# Designing a nanobody against an Elizabethkingia lipocalin

The target is a lipocalin family protein from Elizabethkingia anophelis: MTGTWKIVKTEIVSGKDKQKVLETKIPNDCEKKSTFEYTADGKYNILQYDYFNGACNIDEQSSISYTYNSTTKKLTIKYSEAEVYEANVEQLTKNKLQALGEYDGDYDKDGTKDYERIYLER

The binder is a nanobody, and it starts from this sequence: QVQLVESGGGLVQAGASLRLSCAASGSFEGIRIRSVGWYRQAPGKQRELVAAIEVPPNYKNYADSVKGRFTISRDRAKNMVYLQMNSLKPEDTAVYYCNFAFYKDGEYYNSWGQGTQVTVSS

Modelled complex:
Amino acid sequence: MTGTWKIVKTEIVSGKDKQKVLETKIPNDCEKKSTFEYTADGKYNILQYDYFNGACNIDEQSSISYTYNSTTKKLTIKYSEAEVYEANVEQLTKNKLQALGEYDGDYDKDGTKDYERIYLER
Amino acid sequence: QVQLVESGGGLVQAGASLRLSCAASGSFEGIRIRSVGWYRQAPGKQRELVAAIEVPPNYKNYADSVKGRFTISRDRAKNMVYLQMNSLKPEDTAVYYCNFAFYKDGEYYNSWGQGTQVTVSS
């Protein structure tokens, strides 16, 4: 998992089956410059770009904690005491990372929360 | 308890810019943040979404009326949420409220600031 990754797409998927794609989000030209680094010492380094004030600017640059259990495939990113992101790693190869993470919405209004599937490459 | 304090409002001419800030403080123990954002309420109207960042991270949602003009951002280390408002119009006149939506003990809550007035004259 360690190394620097880029998001190539994100899907909102139905919580009922975790397969039905409800929406697909593709990074724009500015967002594509963003990088997400996992370090061996447990840091998650964010360099995120977004378009504002008429230009592509750094939106976030931070270093926070992560853990990954390769047996359970559980990825946990602790942004703060009140902001914890949990995901299951569905694919991890030399060049591809695919994770199914929490999404606290109900896009299809089926009474269950939906999930986001994030596709990253390096 | 999470406490929110807005600042940066004022009286400006059409076409001007303002930057709103929201400082979050207090106890974050036992909560899970789901959304941070800005709402506004004009006299005689219901409070409406302006912009939000959904958690888990990086989904930014904007009201159609502000897309391309307003930008939401945050600084997690400082517990700050910002709204950059460019090309202001008289119809943007409202009280602007910072909002944190969160989950605690099986219950869904919203925390609101006291609001900051933005007045845009022609």

Residues are numbered sequentially along each chain, without an antibody numbering scheme. All structures and binding effects here are computed, not measured, and could be mistaken.

The site covers several target strands and their neighbouring loops. The binder's CDR1 lies against the target's Ala82 and Asp104. CDR2 spans a mixed surface of aromatic residues (Tyr85, Tyr103) and charged ones (Lys25, Asp50, Asp59, Glu116). Framework residues reach the target's Phe52, Asn53, Glu60 and Glu83.

Each trial is compared with the parent, the best design so far.

## The loops facing the target's Tyr103 and Asp104

Trial 1 compares the Glu54Trp variant with the parent, and its predicted binding is equivalent. In CDR2, Glu54 rests against the target's Tyr103 and hydrogen-bonds to it. Tryptophan keeps both interactions and also reaches the target's Asp104. The position apparently has room for a large ring, but the added contact brings no clear benefit, so the parent stays.

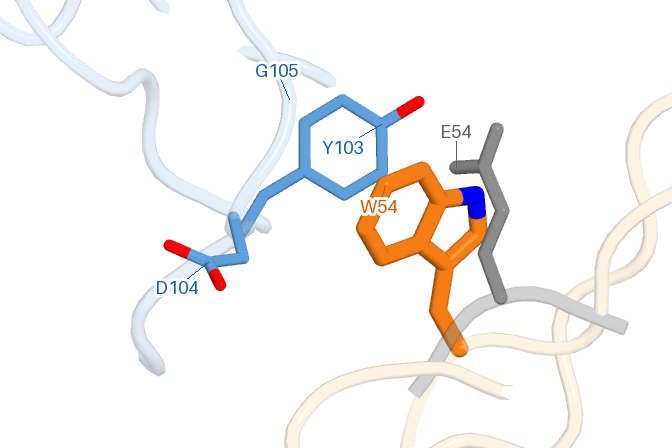
Glu54Trp beside the target's Tyr103, Asp104 and Gly105, with the old side chain gray, the new one orange and target residues blue. Here and below, any dashes link polar atoms that lie close in one sampled model; a bond that most other predictions lack is treated as absent in the text.

In trial 2, Ile33Asp with Tyr59Trp seems to hurt predicted binding badly. Ile33, in CDR1, touches the target's Ala82 and shares a backbone hydrogen bond with it. Tyr59, in CDR2, lies against the target's Ile12, Lys25, Tyr103 and Glu116, hydrogen-bonding to the last. The variant cannot be placed reliably on the target. Putting a charge in a nonpolar contact could be responsible, as could crowding by tryptophan, and the pair is dropped.

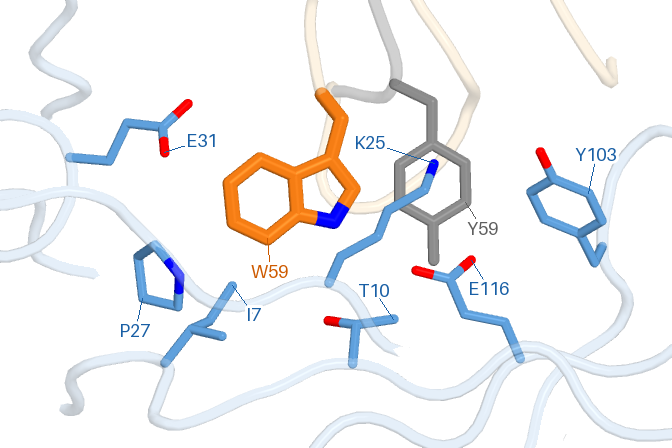
Tyr59Trp among target residues including Thr10, Lys25, Tyr103 and Glu116.

Following Arg34Thr in trial 3, the binder is expected to bind about as strongly as before. Arg34, in CDR1, forms a salt bridge with the target's Asp104. Threonine still touches that aspartate but cannot pair with its charge. The bridge therefore seems dispensable, as those exposed to water often are. The parent is unchanged.

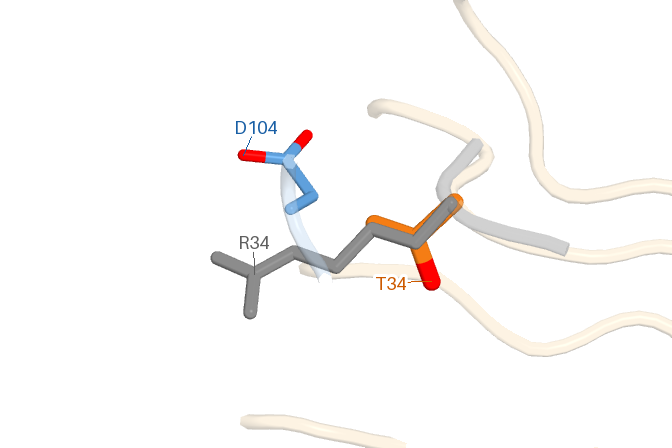
Arg34Thr next to the target's Asp104.

## CDR2 across the target's strands

In trial 4, Pro57Ser and Tyr59Lys together compromise the predicted affinity. The parent's Pro57 only grazes the target's Tyr85, whereas its Tyr59 is well surrounded. No dependable pose emerges for the variant. Serine may loosen the loop, and lysine replaces a ring with a positive charge near the target's Lys25. The two effects cannot be separated, and neither change is kept.

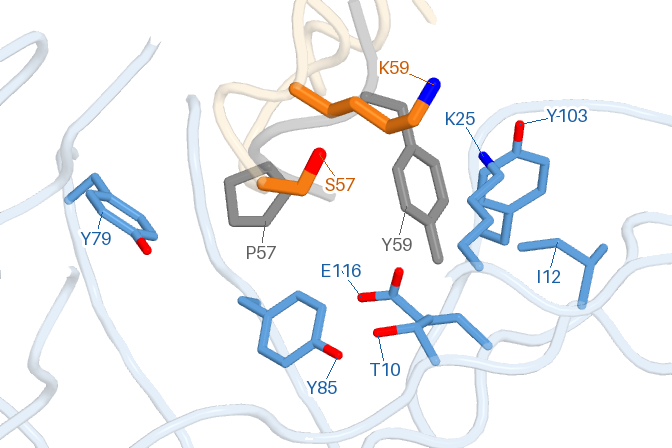
Pro57Ser and Tyr59Lys with target residues including Lys25, Tyr85, Tyr103 and Glu116.

The variant in trial 5, Phe28Pro with Tyr59Leu, probably binds about as well as the parent. Proline in CDR1 gives up the contact Phe28 makes with the target's Ala82. Leucine trades the tyrosine's contacts for one with the target's Thr10. Nearby, the binder's Pro56, Pro57 and Asn58 gain contacts, while Glu54 loses its hydrogen bond. Gains may offset losses, but neither aromatic ring appears essential. The parent stays.

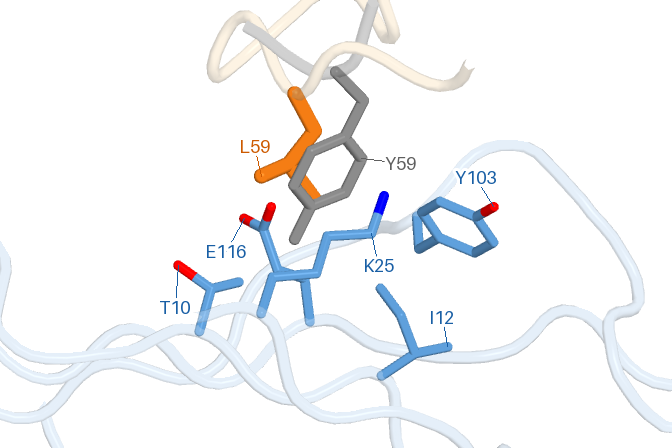
Tyr59Leu with the target's Thr10, Ile12, Lys25, Tyr103 and Glu116.

According to the prediction for trial 6, Lys60Asn binds worse than the parent. The binder's Lys60 forms salt bridges with the target's Asp50 and Asp59. With the shorter, neutral asparagine, the pose becomes uncertain. Because this is a single change, it is good evidence that the lysine matters, probably by reaching and balancing both acids. Lysine is retained.

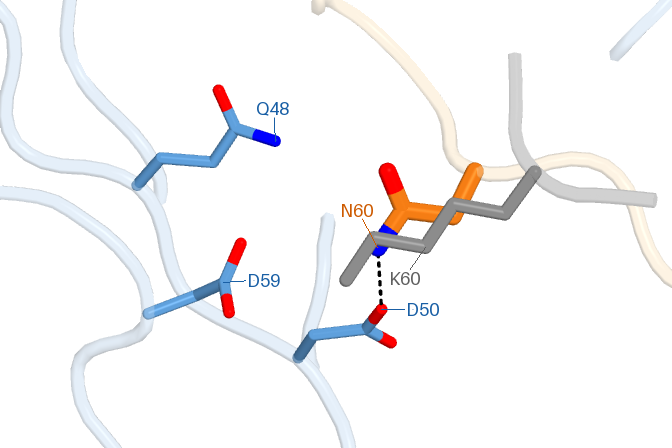
Lys60Asn near the target's Gln48, Asp50 and Asp59.

Trial 7 combines Glu54Phe with Lys60Tyr, and the computed binding is far worse. Phenylalanine cannot reproduce Glu54's side-chain hydrogen bond to the target's Tyr103, and tyrosine offers no positive charge to the aspartate pair. Again the binder finds no convincing placement. Trials 1 and 6 make the lost lysine the likelier cause, although phenylalanine may contribute. Both changes are discarded.

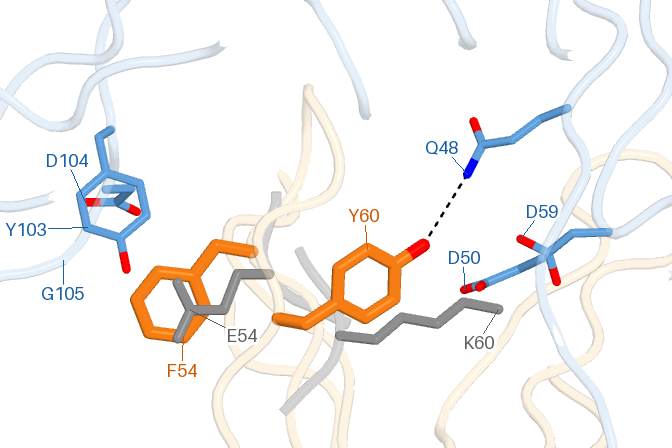
Glu54Phe and Lys60Tyr with target residues including Asp50, Asp59, Tyr103 and Asp104.

In trial 8, Val55Thr with Pro57Phe seems to help predicted binding. Threonine keeps valine's contact with the target's Glu83. Where proline only brushed the target's Tyr85, phenylalanine lies against Tyr85, Glu116 and Ile118, and its backbone hydrogen-bonds to the target's Gln48. The binder's Glu54 also gains a salt bridge with the target's Lys25, and Asn58 a hydrogen bond to the target's Glu60.

Covering nonpolar surface with the ring is a plausible explanation, but the changes arrive together and share the credit. This variant becomes the parent.

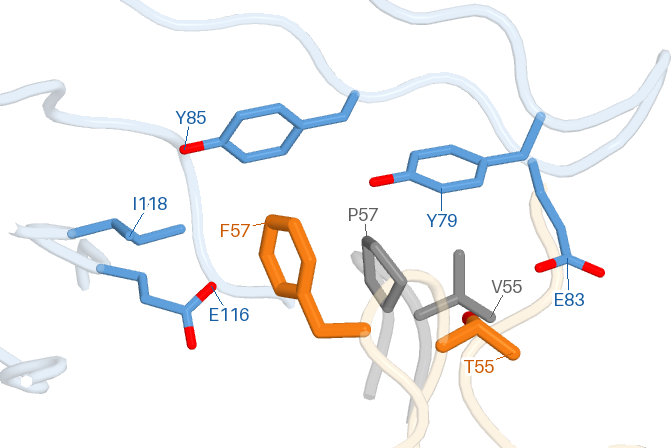
Val55Thr and Pro57Phe against the target's Tyr79, Glu83, Tyr85, Glu116 and Ile118.

Following Tyr59Arg in trial 9, predicted binding is about as strong as before. In this parent, Tyr59 hydrogen-bonds to the target's Thr10 and touches both Thr10 and Lys25. Arginine instead forms a salt bridge with the target's Glu116, but it sits close to the like charge of Lys25, which loses its bridge to the binder's Glu54. Attraction and repulsion may roughly cancel, and tyrosine stays.

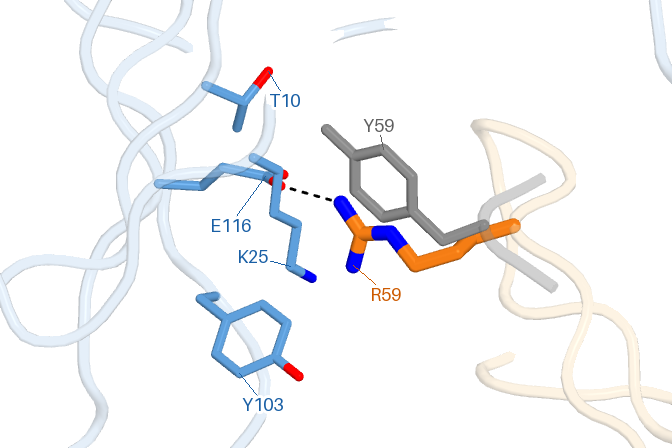
Tyr59Arg with the target's Thr10, Lys25, Tyr103 and Glu116.

## CDR1 beside the target's Asp104

In trial 10, Arg32Lys and Arg34Lys leave the predicted affinity essentially conserved. Both arginines are only loosely engaged in this parent. Lys32 forms a salt bridge with the target's Asp104, and Lys34 rests against the same residue. As in trial 3, pairing with this aspartate seems to count for little. The changes are not carried forward.

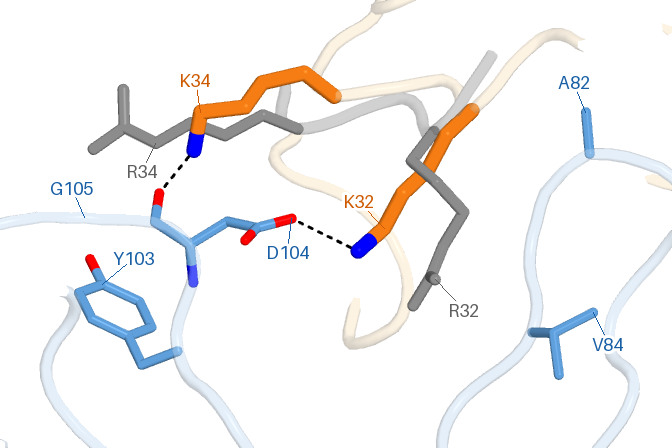
Arg32Lys and Arg34Lys with target residues including Ala82, Val84 and Asp104.

## CDR2 over the target's Tyr85 and Ile118

The variant in trial 11, Phe57Leu with Tyr59Phe, probably binds about equally well. Leucine keeps the contact with the target's Tyr85 but loses those with Glu116 and Ile118, along with the backbone bond to Gln48. Phe59 still touches the target's Thr10 and Lys25, without tyrosine's hydrogen bond. The framework's Gln84 gains contact with the target's Phe52. The contacts do not fully explain why these losses cost so little. The parent stays.

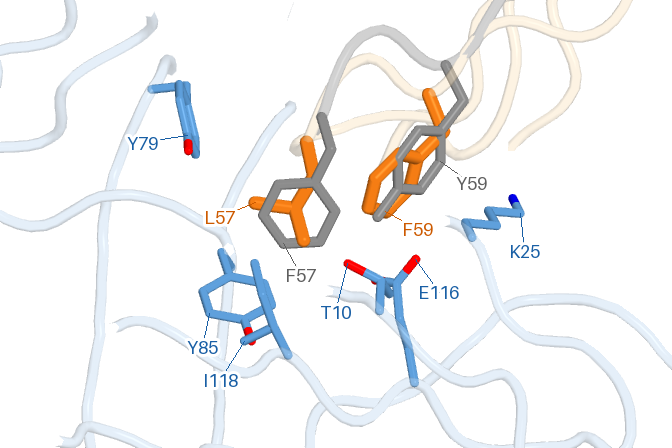
Phe57Leu and Tyr59Phe with target residues including Thr10, Lys25, Tyr85 and Ile118.

According to the prediction for trial 12, Pro56Phe with Phe57Pro binds worse than the parent. This swaps two neighbours, and the pose shifts. Pro56 touches the target's Tyr79 and Tyr85, but Phe56 keeps only Tyr85. Pro57 retains just the Ile118 contact and loses the backbone bond to the target's Gln48. The loop's composition is the same, so the placement of the ring and the rigid proline seems to matter. The swap is dropped.

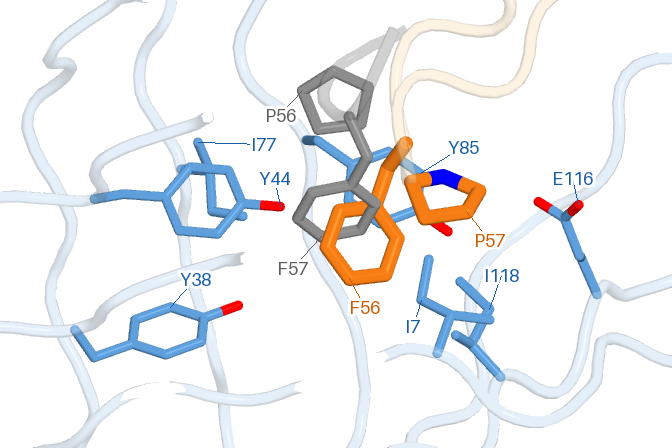
Pro56Phe and Phe57Pro near the target's Tyr85, Glu116 and Ile118, with the old binder laid onto the new pose.

## CDR1 against the target's Ala82 and Glu83

Trial 13 compares Ile33Leu with the parent, and its predicted binding is better. Leucine preserves the backbone hydrogen bond to the target's Ala82 and the contact with Glu83, though it no longer rests against Ala82. Elsewhere, the binder's Phe57 reaches the target's Tyr79, while Pro56 leaves Tyr85. These contacts do not clearly account for the gain. Moving the side chain's branch away from the backbone may let the loop settle more comfortably. This variant becomes the parent.

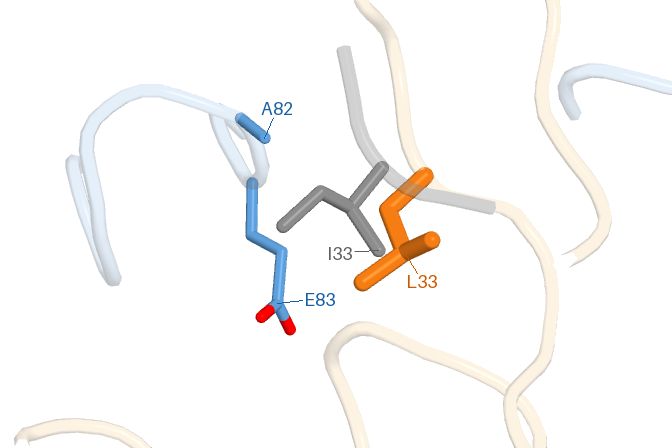
Ile33Leu beside the target's Ala82 and Glu83.

## Around the target's Lys25, Asp104 and Glu116

In trial 14, Tyr59Ile seems to hurt predicted binding. Tyrosine lies against the target's Lys25, which isoleucine scarcely reaches. Variants with leucine, phenylalanine or arginine here hold level, so losing the ring or hydroxyl is an incomplete explanation. Isoleucine's branch next to the backbone may fit this position poorly. Tyrosine is retained.

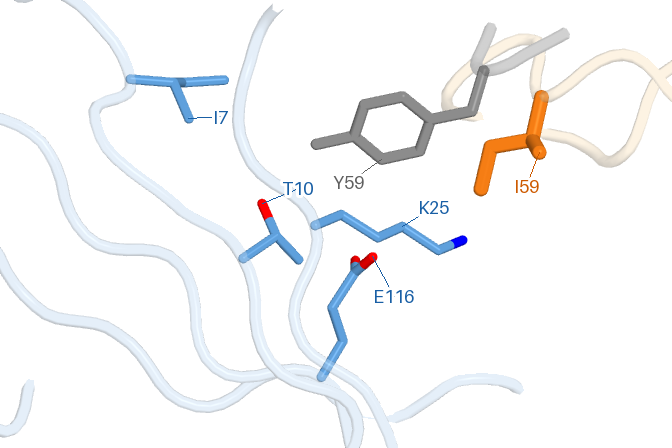
Tyr59Ile with the target's Ile7, Thr10, Lys25 and Glu116.

Following Arg34Ile and Glu54Arg in trial 15, the binder is predicted to bind far more strongly. Isoleucine keeps contact with the target's Asp104 but gives up arginine's hydrogen bond to its backbone. Glu54 makes only a glancing contact with the target's Tyr103 in this parent. Arg54 lies against that ring and forms a salt bridge with the target's Glu116. The binder's Thr55 and Pro56 gain contacts, while Phe57 moves off the target's Tyr79 and Tyr85.

Arginine suits a site that offers an aromatic face beside an acid, and position 34 has tolerated other changes. Arg54 is thus the likelier contributor, though neither change is tested alone. Both pass into the new parent.

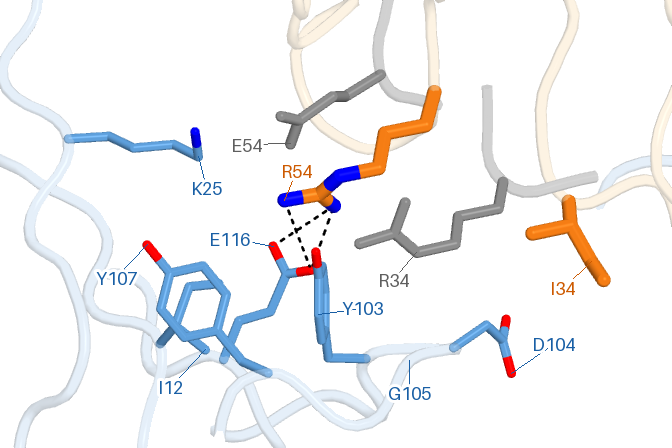
Arg34Ile and Glu54Arg with target residues including Tyr103, Asp104 and Glu116.

In trial 16, Arg32Thr and Tyr59Asp severely compromise the predicted affinity. Arg32 now bridges to the target's Asp104, although it also sits near the target's positive Lys113. Threonine merely brushes the target's Ala82. Aspartate loses tyrosine's contacts with the target's Thr10 and Lys25 and brings a negative charge close to Glu116. Repulsion beside the partner of Arg54 is a plausible cause, but the lost CDR1 bridge may add to it. Neither change is kept.

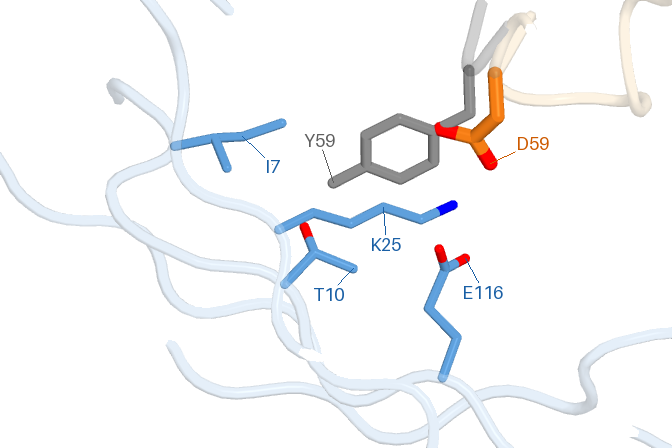
Tyr59Asp with the target's Ile7, Thr10, Lys25 and Glu116.

## What the target wants from a binder

The best design comes from trial 15 and carries Ile33Leu, Arg34Ile, Glu54Arg, Val55Thr and Pro57Phe. It is predicted to bind far better than the start, with a confidently modelled interface.

Its sequence is: QVQLVESGGGLVQAGASLRLSCAASGSFEGIRLISVGWYRQAPGKQRELVAAIRTPFNYKNYADSVKGRFTISRDRAKNMVYLQMNSLKPEDTAVYYCNFAFYKDGEYYNSWGQGTQVTVSS

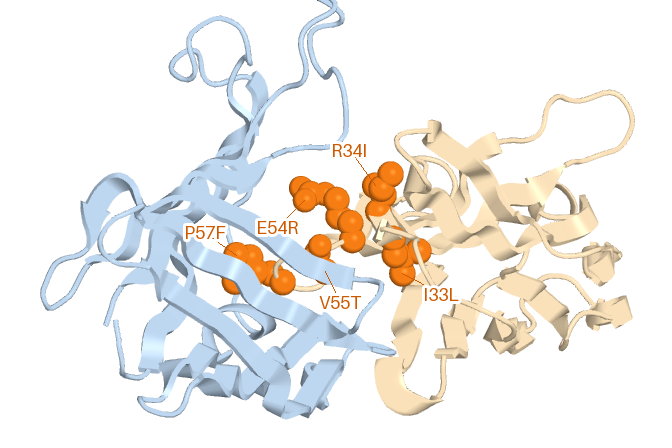
The final complex, with the target pale blue, the binder pale orange and side chains that differ from the start shown as orange spheres.

The predictions favor a binder centred on CDR2, with Lys60 meeting the target's Asp50 and Asp59, and Arg54 meeting its Tyr103 and Glu116. Between these positive residues, they favor Thr55 and Pro56 followed by a large nonpolar side chain. In the final model, Phe57 sits among the target's Ile7, Phe36, Ile118 and Leu120. Position 59 accepts tyrosine, phenylalanine, leucine or arginine, at least in the combinations tried.

In CDR1, the predictions prefer leucine to isoleucine at position 33, with its backbone bonded to the target's Ala82, while position 34 needs no charge. The framework's Arg74 and Arg76 pair with the target's Glu83, and Arg76 also with Glu60, but their importance is untested.

The clearest things to avoid are removing Lys60, placing isoleucine at position 59 and swapping Pro56 with Phe57. Aspartate at binder position 33 or 59, and tryptophan or lysine at 59, also look risky, though each appears only alongside another change.